Interviewer: The target is a DUF971 domain-containing protein from Paraburkholderia, possibly just one domain of it: MNTPLEVRNAPDALSLVWPSGETQRFAHADLRRACPCAACRSARLGGNTLEIAEAIRVREIAPMGYGVQLVFSDGHDRGIFPWRWFEQFDARR

The starting antibody Fv, numbered sequentially along each chain, is: VH: EVQLVESGGGLVQPGGSLRLSCAASEFDIEDEVMSWVRQAPGKGLEWVSVIFYDDYTAYADSVKGRFTISRDSSKNTLYLQMNSLRAEDTAVYYCARLEGFGKFAYWGQGTLVTVSS VL: DIQMTQPPSPLFASVGDRVTITCRASQSILTYLAWYQQKPGKAPKLLIYKASELQSGVPSRFSGSGSETEFTLTISSLQPDDFATYYCQQAHFRPWTFGQGTKVEIK

Folding the sequences together gives this model.
């Protein structure tokens, strides 16, 4: 399993740079909507649309060795994103 | 209330195998990041293995290739398959739920594995 | 691997004492450090996470401080229930590692 060389937090997106040289870019709101924590997953499976402000931002990036904890500007801090999640993420999904 | 109950520990000879179970209640185990942490008698804590939401797994170097973490969502149970056991694997094995910022907030009571000739 | 170093055990103290337990990381872990209490025959109990955040249900006499490489757990007024072993744990780098523990014993 690859670990990114760098995780960058810009005002409009989070970017990951991989050892392969590949770069991924995620809008902050997309990350917040896709948060894998139990509460967010349950809301999505129940068919509820999460009300996410367009101005939502990643406020803190906490690398945890095997993935990253993201803290969002709405106070949401429960999502642990394993590096594999980013490798498997497809915006079309 | 969240509960984690380990089982499957016991006495085993070096080279043997053992499967540990951890039954979870009050939450769906597939929705959480789950881990095994062990403690040799009279010693400190050692992280062993972790399984993430998408079944990504990672292992401590000391157990890599010998231990396999898995789960069965239909039984709400976490497993640790331990093969090629060694004396240094003797420990109490705890099931734990990993939460944000890398904290182990919920622990089971532990199950003892003794590897001895 | 990041080594987490705690002072040699035991640390002797009396009820009512202010007790400090230190933990040093071999390189900066920012604030991604947790403290656990463990009593004989019991599982560890989370006290502090993110260096200074008190876990729900933990008495306010426990506090944490520090960043980068130097961290401290403080018990402001030691109670009989606080005689136990305390572990620090970093979660910033793989593999996740614990300190060797500091046992607080009655003087």

Designer: Every structure and binding effect here is computed, not measured.

Interviewer: How is VH D54N expected to bind compared with the starting design?

Designer: Likely better, so it becomes the reference. D54, in CDR-H2, forms a salt bridge with the target's R84, while neutral N54 only grazes the target's P82, R84, W85 and Q88. That charge pair seems dispensable, though the contacts don't explain the gain.

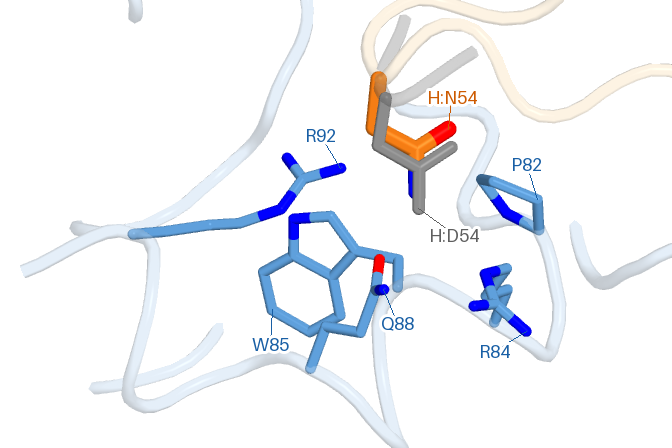
VH D54N near target P82, R84, W85 and Q88, with the old side chain gray, the new one orange and target residues blue. Throughout, dashed lines are the polar contacts of just the one model drawn; the description keeps to bonds found in a majority of the models.

Interviewer: Is VH E32D/Y53R an upgrade or a downgrade?

Designer: A large predicted downgrade. In the reference, E32 of CDR-H1 pairs with the target's R78, and Y53 of CDR-H2 rests against its P36, C37 and I80. The variant has no reliable placement on the target. Aspartate may fall short of R78, or arginine may suit that largely nonpolar patch poorly; I can't separate the two.

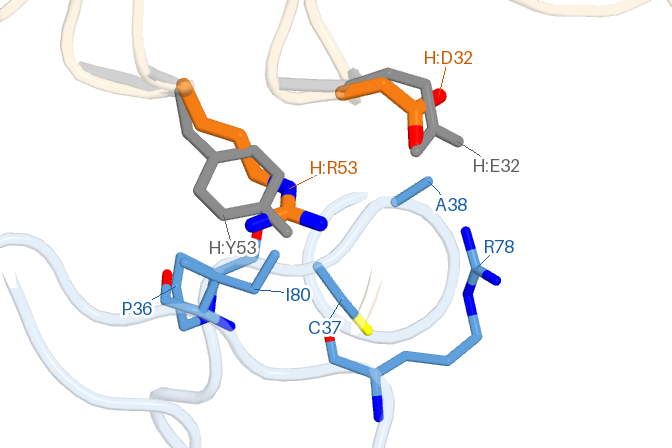
VH E32D/Y53R laid onto the reference pose, near target P36, C37, R78 and I80.

Interviewer: What happens to binding with VH Y53W/VL K50Y?

Designer: It probably deteriorates sharply, and the binding mode becomes uncertain. Tryptophan puts a bulkier ring where Y53 meets the target's P36, C37 and I80. Tyrosine at VL 50, in CDR-L2, removes the charge that pairs with the target's E60. Either could be responsible.

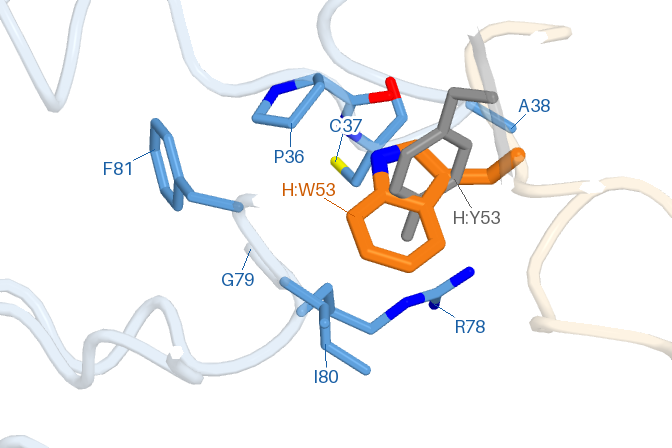
VH Y53W beside target P36, C37, R78 and I80.

Interviewer: Does VH V33H strengthen or weaken the complex?

Designer: It is predicted to weaken it greatly. V33, in CDR-H1, makes a hydrophobic contact with I80 on a target strand. With histidine, no dependable arrangement emerges. I infer that a larger, more polar ring fits badly where a compact nonpolar side chain meets isoleucine.

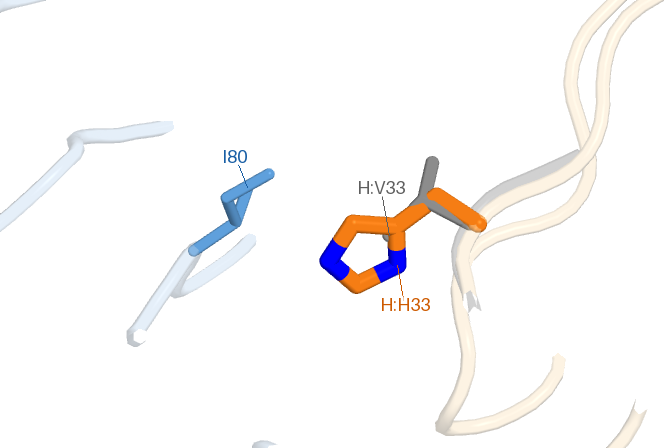
VH V33H overlaid on the reference pose, next to target I80.

Interviewer: Any binding benefit from VL Y32F/R94L?

Designer: None; it is a major predicted liability. Y32, in CDR-L1, hydrogen-bonds to the target's E60 and leans on A62. R94, in CDR-L3, hydrogen-bonds to the target's T3 and lies against M1, G65 and Y66. Both replacements lack the polar groups for those bonds, but the variant's position is too uncertain to say which matters.

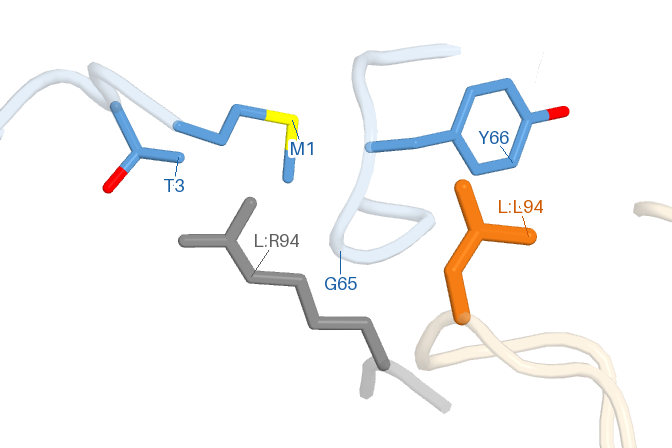
VL R94L near target M1, T3, G65 and Y66.

Interviewer: How should VH E30D compare with the reference?

Designer: Likely comparable, and the reference stays. E30, in CDR-H1, forms a salt bridge with R41 on a target helix, whereas the shorter aspartate only brushes it. This bridge appears to contribute little, perhaps because water competes for both charges.

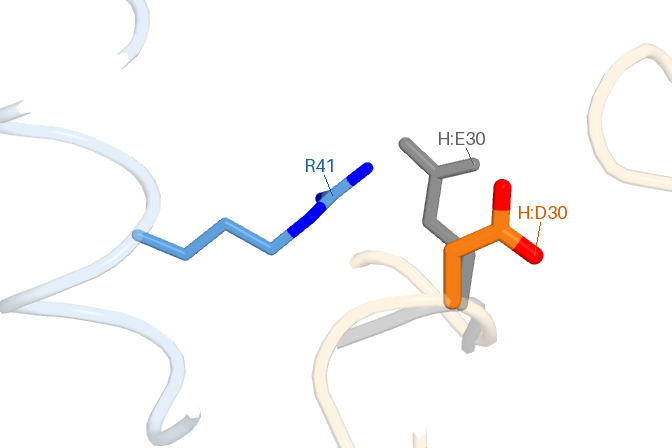
VH E30D beside target R41.

Interviewer: Is VL K50Y alone an upgrade or a downgrade?

Designer: A steep downgrade in the prediction, with no trustworthy bound structure. Tyrosine cannot replace the salt bridge from K50 to the target's E60, and its ring may also crowd the site. This mutation is enough to account for the earlier result with VH Y53W, so the tryptophan's own effect remains unknown.

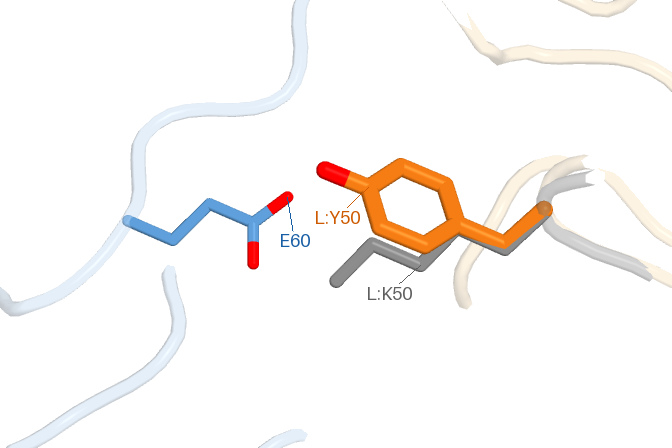
VL K50Y superimposed on the reference pose, near target E60.

Interviewer: What happens when the binder carries VL R94V?

Designer: Binding probably deteriorates badly, and the Fv finds no convincing position. Arginine offers a long chain to lie along the target's M1, G65 and Y66, plus a polar tip for T3. Short, branched valine has neither, which plausibly explains the loss. Here the effect belongs to position 94 alone.

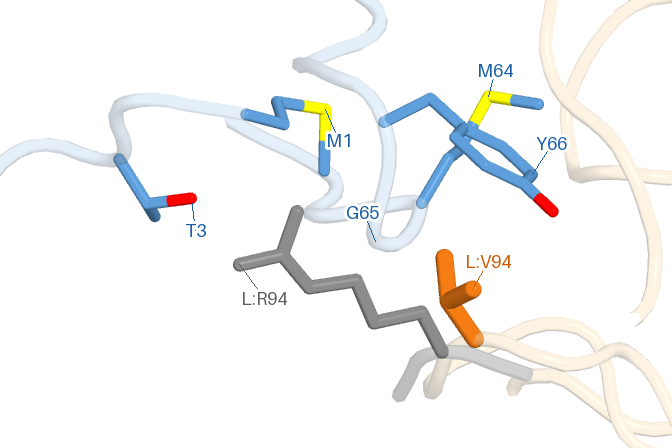
VL R94V near target M1, T3, G65 and Y66.

Interviewer: Does VL Y32D/R94K strengthen or weaken the complex?

Designer: It weakens the modelled complex severely, leaving the geometry unresolved. Aspartate removes the ring against the target's A62 and brings a negative charge near E60. Lysine keeps the positive charge at 94 but lacks arginine's broad hydrogen-bonding group for the target's T3. With both changed, I can't tell whether lysine alone would serve.

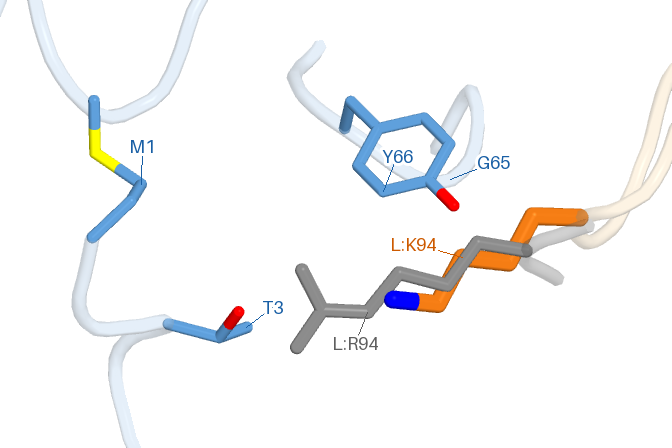
VL R94K beside target M1, T3, G65 and Y66.

Interviewer: Any binding benefit from VH F52L?

Designer: None, it's a predicted liability. F52, in CDR-H2, spans the target's Y66, I80 and P82, while leucine keeps only P82. Elsewhere, VH Y56 gains contact and a hydrogen bond with the target's Q88, VL R94 bonds to the backbone of M1, and VH D31 loses its salt bridge to R41. The gains apparently don't make up for the poorer coverage of this hydrophobic patch.

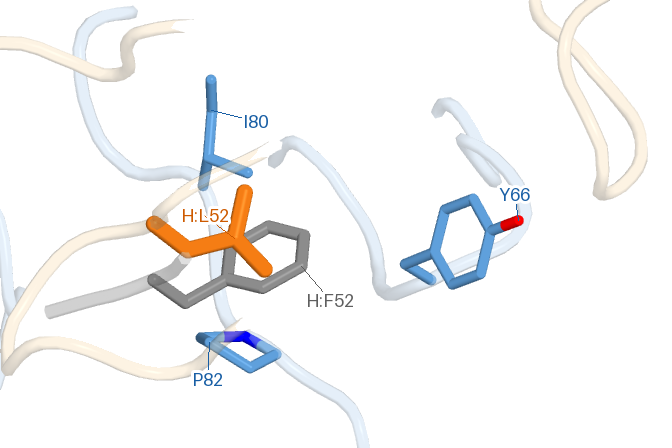
VH F52L with target Y66, I80 and P82.

Interviewer: What is the expected outcome for VH D31L/G102S?

Designer: Likely much impaired, with no credible docking arrangement. D31, in CDR-H1, touches the target's A38 and pairs with R41, and leucine removes that charge. G102, in CDR-H3, just skims the target's M64, so serine might crowd the site or restrict the loop's backbone. Neither can be singled out.

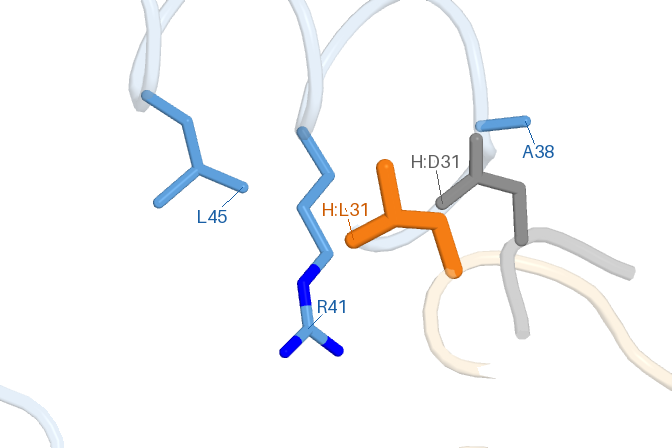
VH D31L near target A38, R41 and L45.

Interviewer: Is VL Y32T/R94I an upgrade or a downgrade?

Designer: A large computed downgrade, and where the Fv would sit is unclear. Threonine keeps a hydroxyl but probably lacks tyrosine's reach to the target's E60 and A62. Isoleucine's side chain cannot hydrogen-bond to the target's T3. The result fits a preference for arginine at 94, though the change at 32 may contribute.

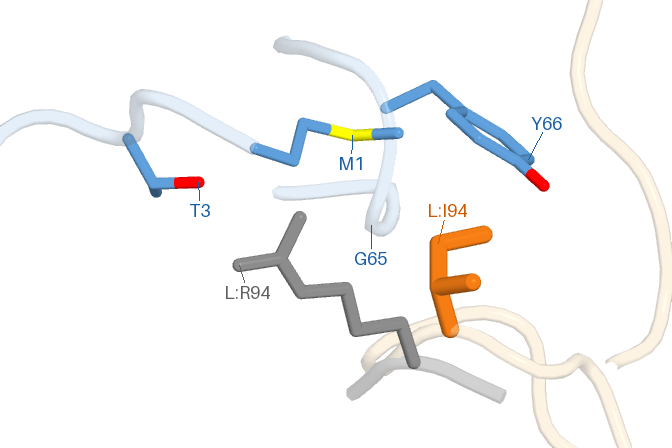
VL R94I beside target M1, T3, G65 and Y66.

Interviewer: What happens to binding with VH F52V/VL P95I?

Designer: It probably deteriorates. V52 retains the target's Y66 and P82 but loses I80. In CDR-L3, P95 grazes Y66, whereas I95 makes no lasting contact. VH W47 and A58 also lose Y66, and VL H92 loses its hydrogen bond to the backbone of the target's P63, although VH Y56 picks up Y66 and VL Y32 picks up P63. Both smaller residues at 52 miss I80, which may matter, but removing the proline could also disturb its loop.

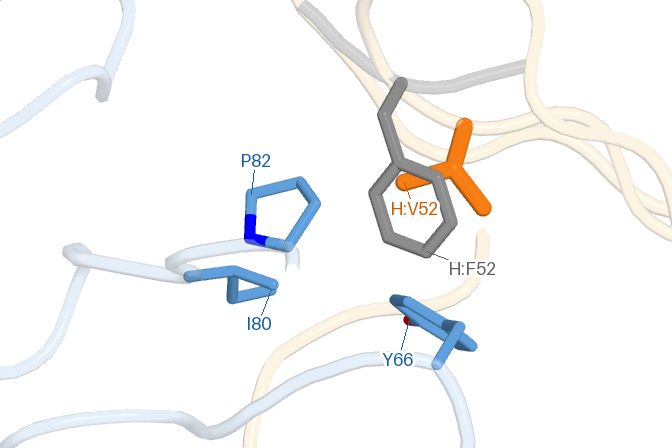
VH F52V with target Y66, I80 and P82.

Interviewer: Does VH Y56H/F101G strengthen or weaken the complex?

Designer: The prediction has it far weaker, without a settled binding mode. Y56, in CDR-H2, lies against the target's M1, P82 and R84. F101, in CDR-H3, covers the target's A62, Q69 and V71, and its backbone hydrogen-bonds to Q69. Histidine shrinks one ring, while glycine removes the other and may loosen the loop. Lost packing is a plausible cause at either site.

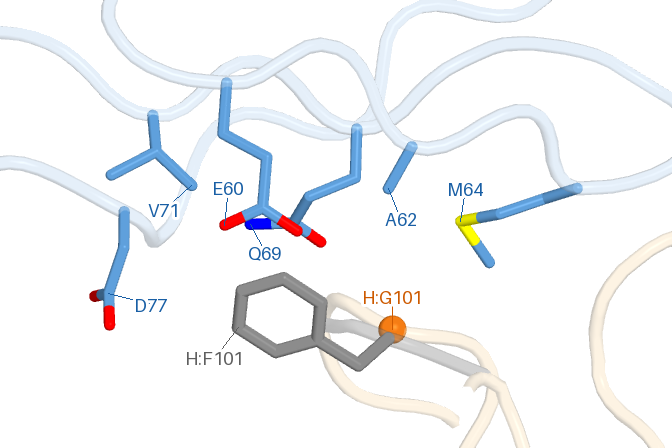
VH F101G laid onto the reference pose, near target E60, A62, Q69 and V71.

Interviewer: Any binding benefit from VH A58F/F101Y?

Designer: Yes, a large predicted benefit, and this becomes the reference. In CDR-H2, A58 touches only the target's Y66, while F58 extends to P82 and R84. Y101 keeps A62 and the backbone bond to Q69, gives up packing with Q69 and V71, and now rests against and hydrogen-bonds to the target's E60.

Around them, VH Y56 bonds to the target's Q88, VH L98 meets M64, and VL Y32 meets P63. The VH D31 salt bridge to R41 goes, as do the hydrogen bonds from VL Y32 to E60 and VL H92 to P63. Broader aromatic coverage and a new partner for E60 could both help, but neither mutation is tested alone.

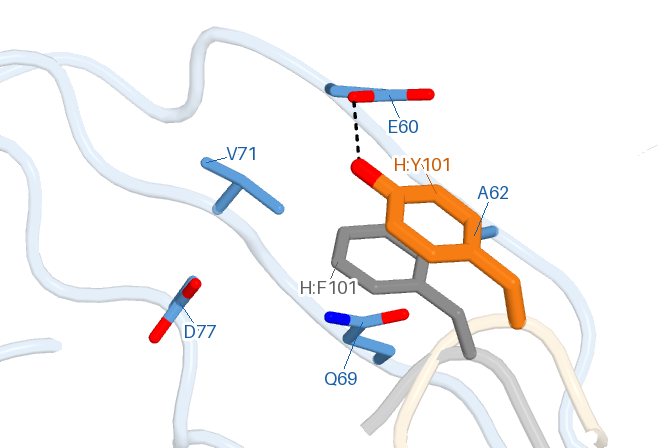
VH F101Y near target E60, A62, Q69 and V71.

Interviewer: How is VH Y53F expected to compare with that reference?

Designer: Likely about the same, so it isn't carried forward. Y53 now hydrogen-bonds to the backbone of the target's R78. Phenylalanine gives that up but keeps the contacts with P36, C37 and I80, suggesting that the ring matters more than the hydroxyl.

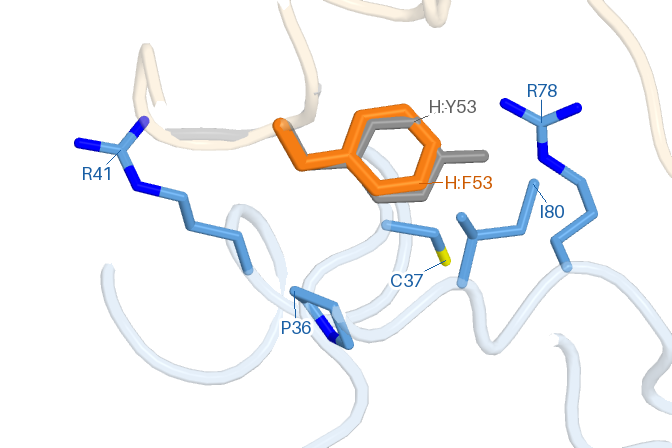
VH Y53F beside target P36, C37, R78 and I80.

Interviewer: Which design comes out best overall?

Designer: VH D54N/A58F/F101Y, with VL unchanged. It is predicted to bind far better than the starting design, with moderate confidence in the modelled interface. Its sequence is: VH: EVQLVESGGGLVQPGGSLRLSCAASEFDIEDEVMSWVRQAPGKGLEWVSVIFYNDYTFYADSVKGRFTISRDSSKNTLYLQMNSLRAEDTAVYYCARLEGYGKFAYWGQGTLVTVSS VL: DIQMTQPPSPLFASVGDRVTITCRASQSILTYLAWYQQKPGKAPKLLIYKASELQSGVPSRFSGSGSETEFTLTISSLQPDDFATYYCQQAHFRPWTFGQGTKVEIK

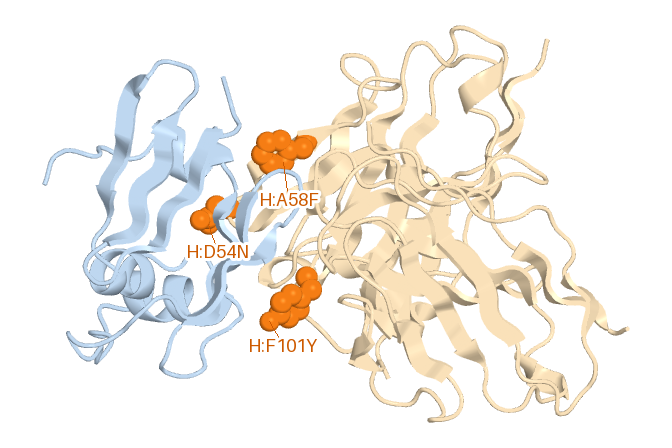
The whole final complex, with the target pale blue, the binder pale orange and side chains that differ from the start as orange spheres.

Interviewer: What does this target want from a binder?

Designer: The predictions favor broad hydrophobic coverage of the target's Y66, I80 and P82, with phenylalanine at VH 52 and compact valine at VH 33. Aromatic rings at VH 56 and 58 extend that surface toward R84, and either tyrosine or phenylalanine at VH 53 covers P36 and C37. VH W47 and VL W96 also lie against Y66.

At the target's E60, they favor lysine at VL 50 and tyrosine at VH 101, whose benefit is seen only together with F58. Along the target's T3, G65 and Y66, they favor arginine at VL 94. VL Y32, VH D31 and VH E32 are sensible to keep, though none is changed on its own.

They argue against histidine at VH 33, a smaller aliphatic residue at VH 52, tyrosine at VL 50 and valine at VL 94. Salt bridges need judging individually: the one from VL K50 to E60 appears important, the one from VH E30 to R41 looks expendable, and beside R84, neutral asparagine at VH 54 is favored over aspartate.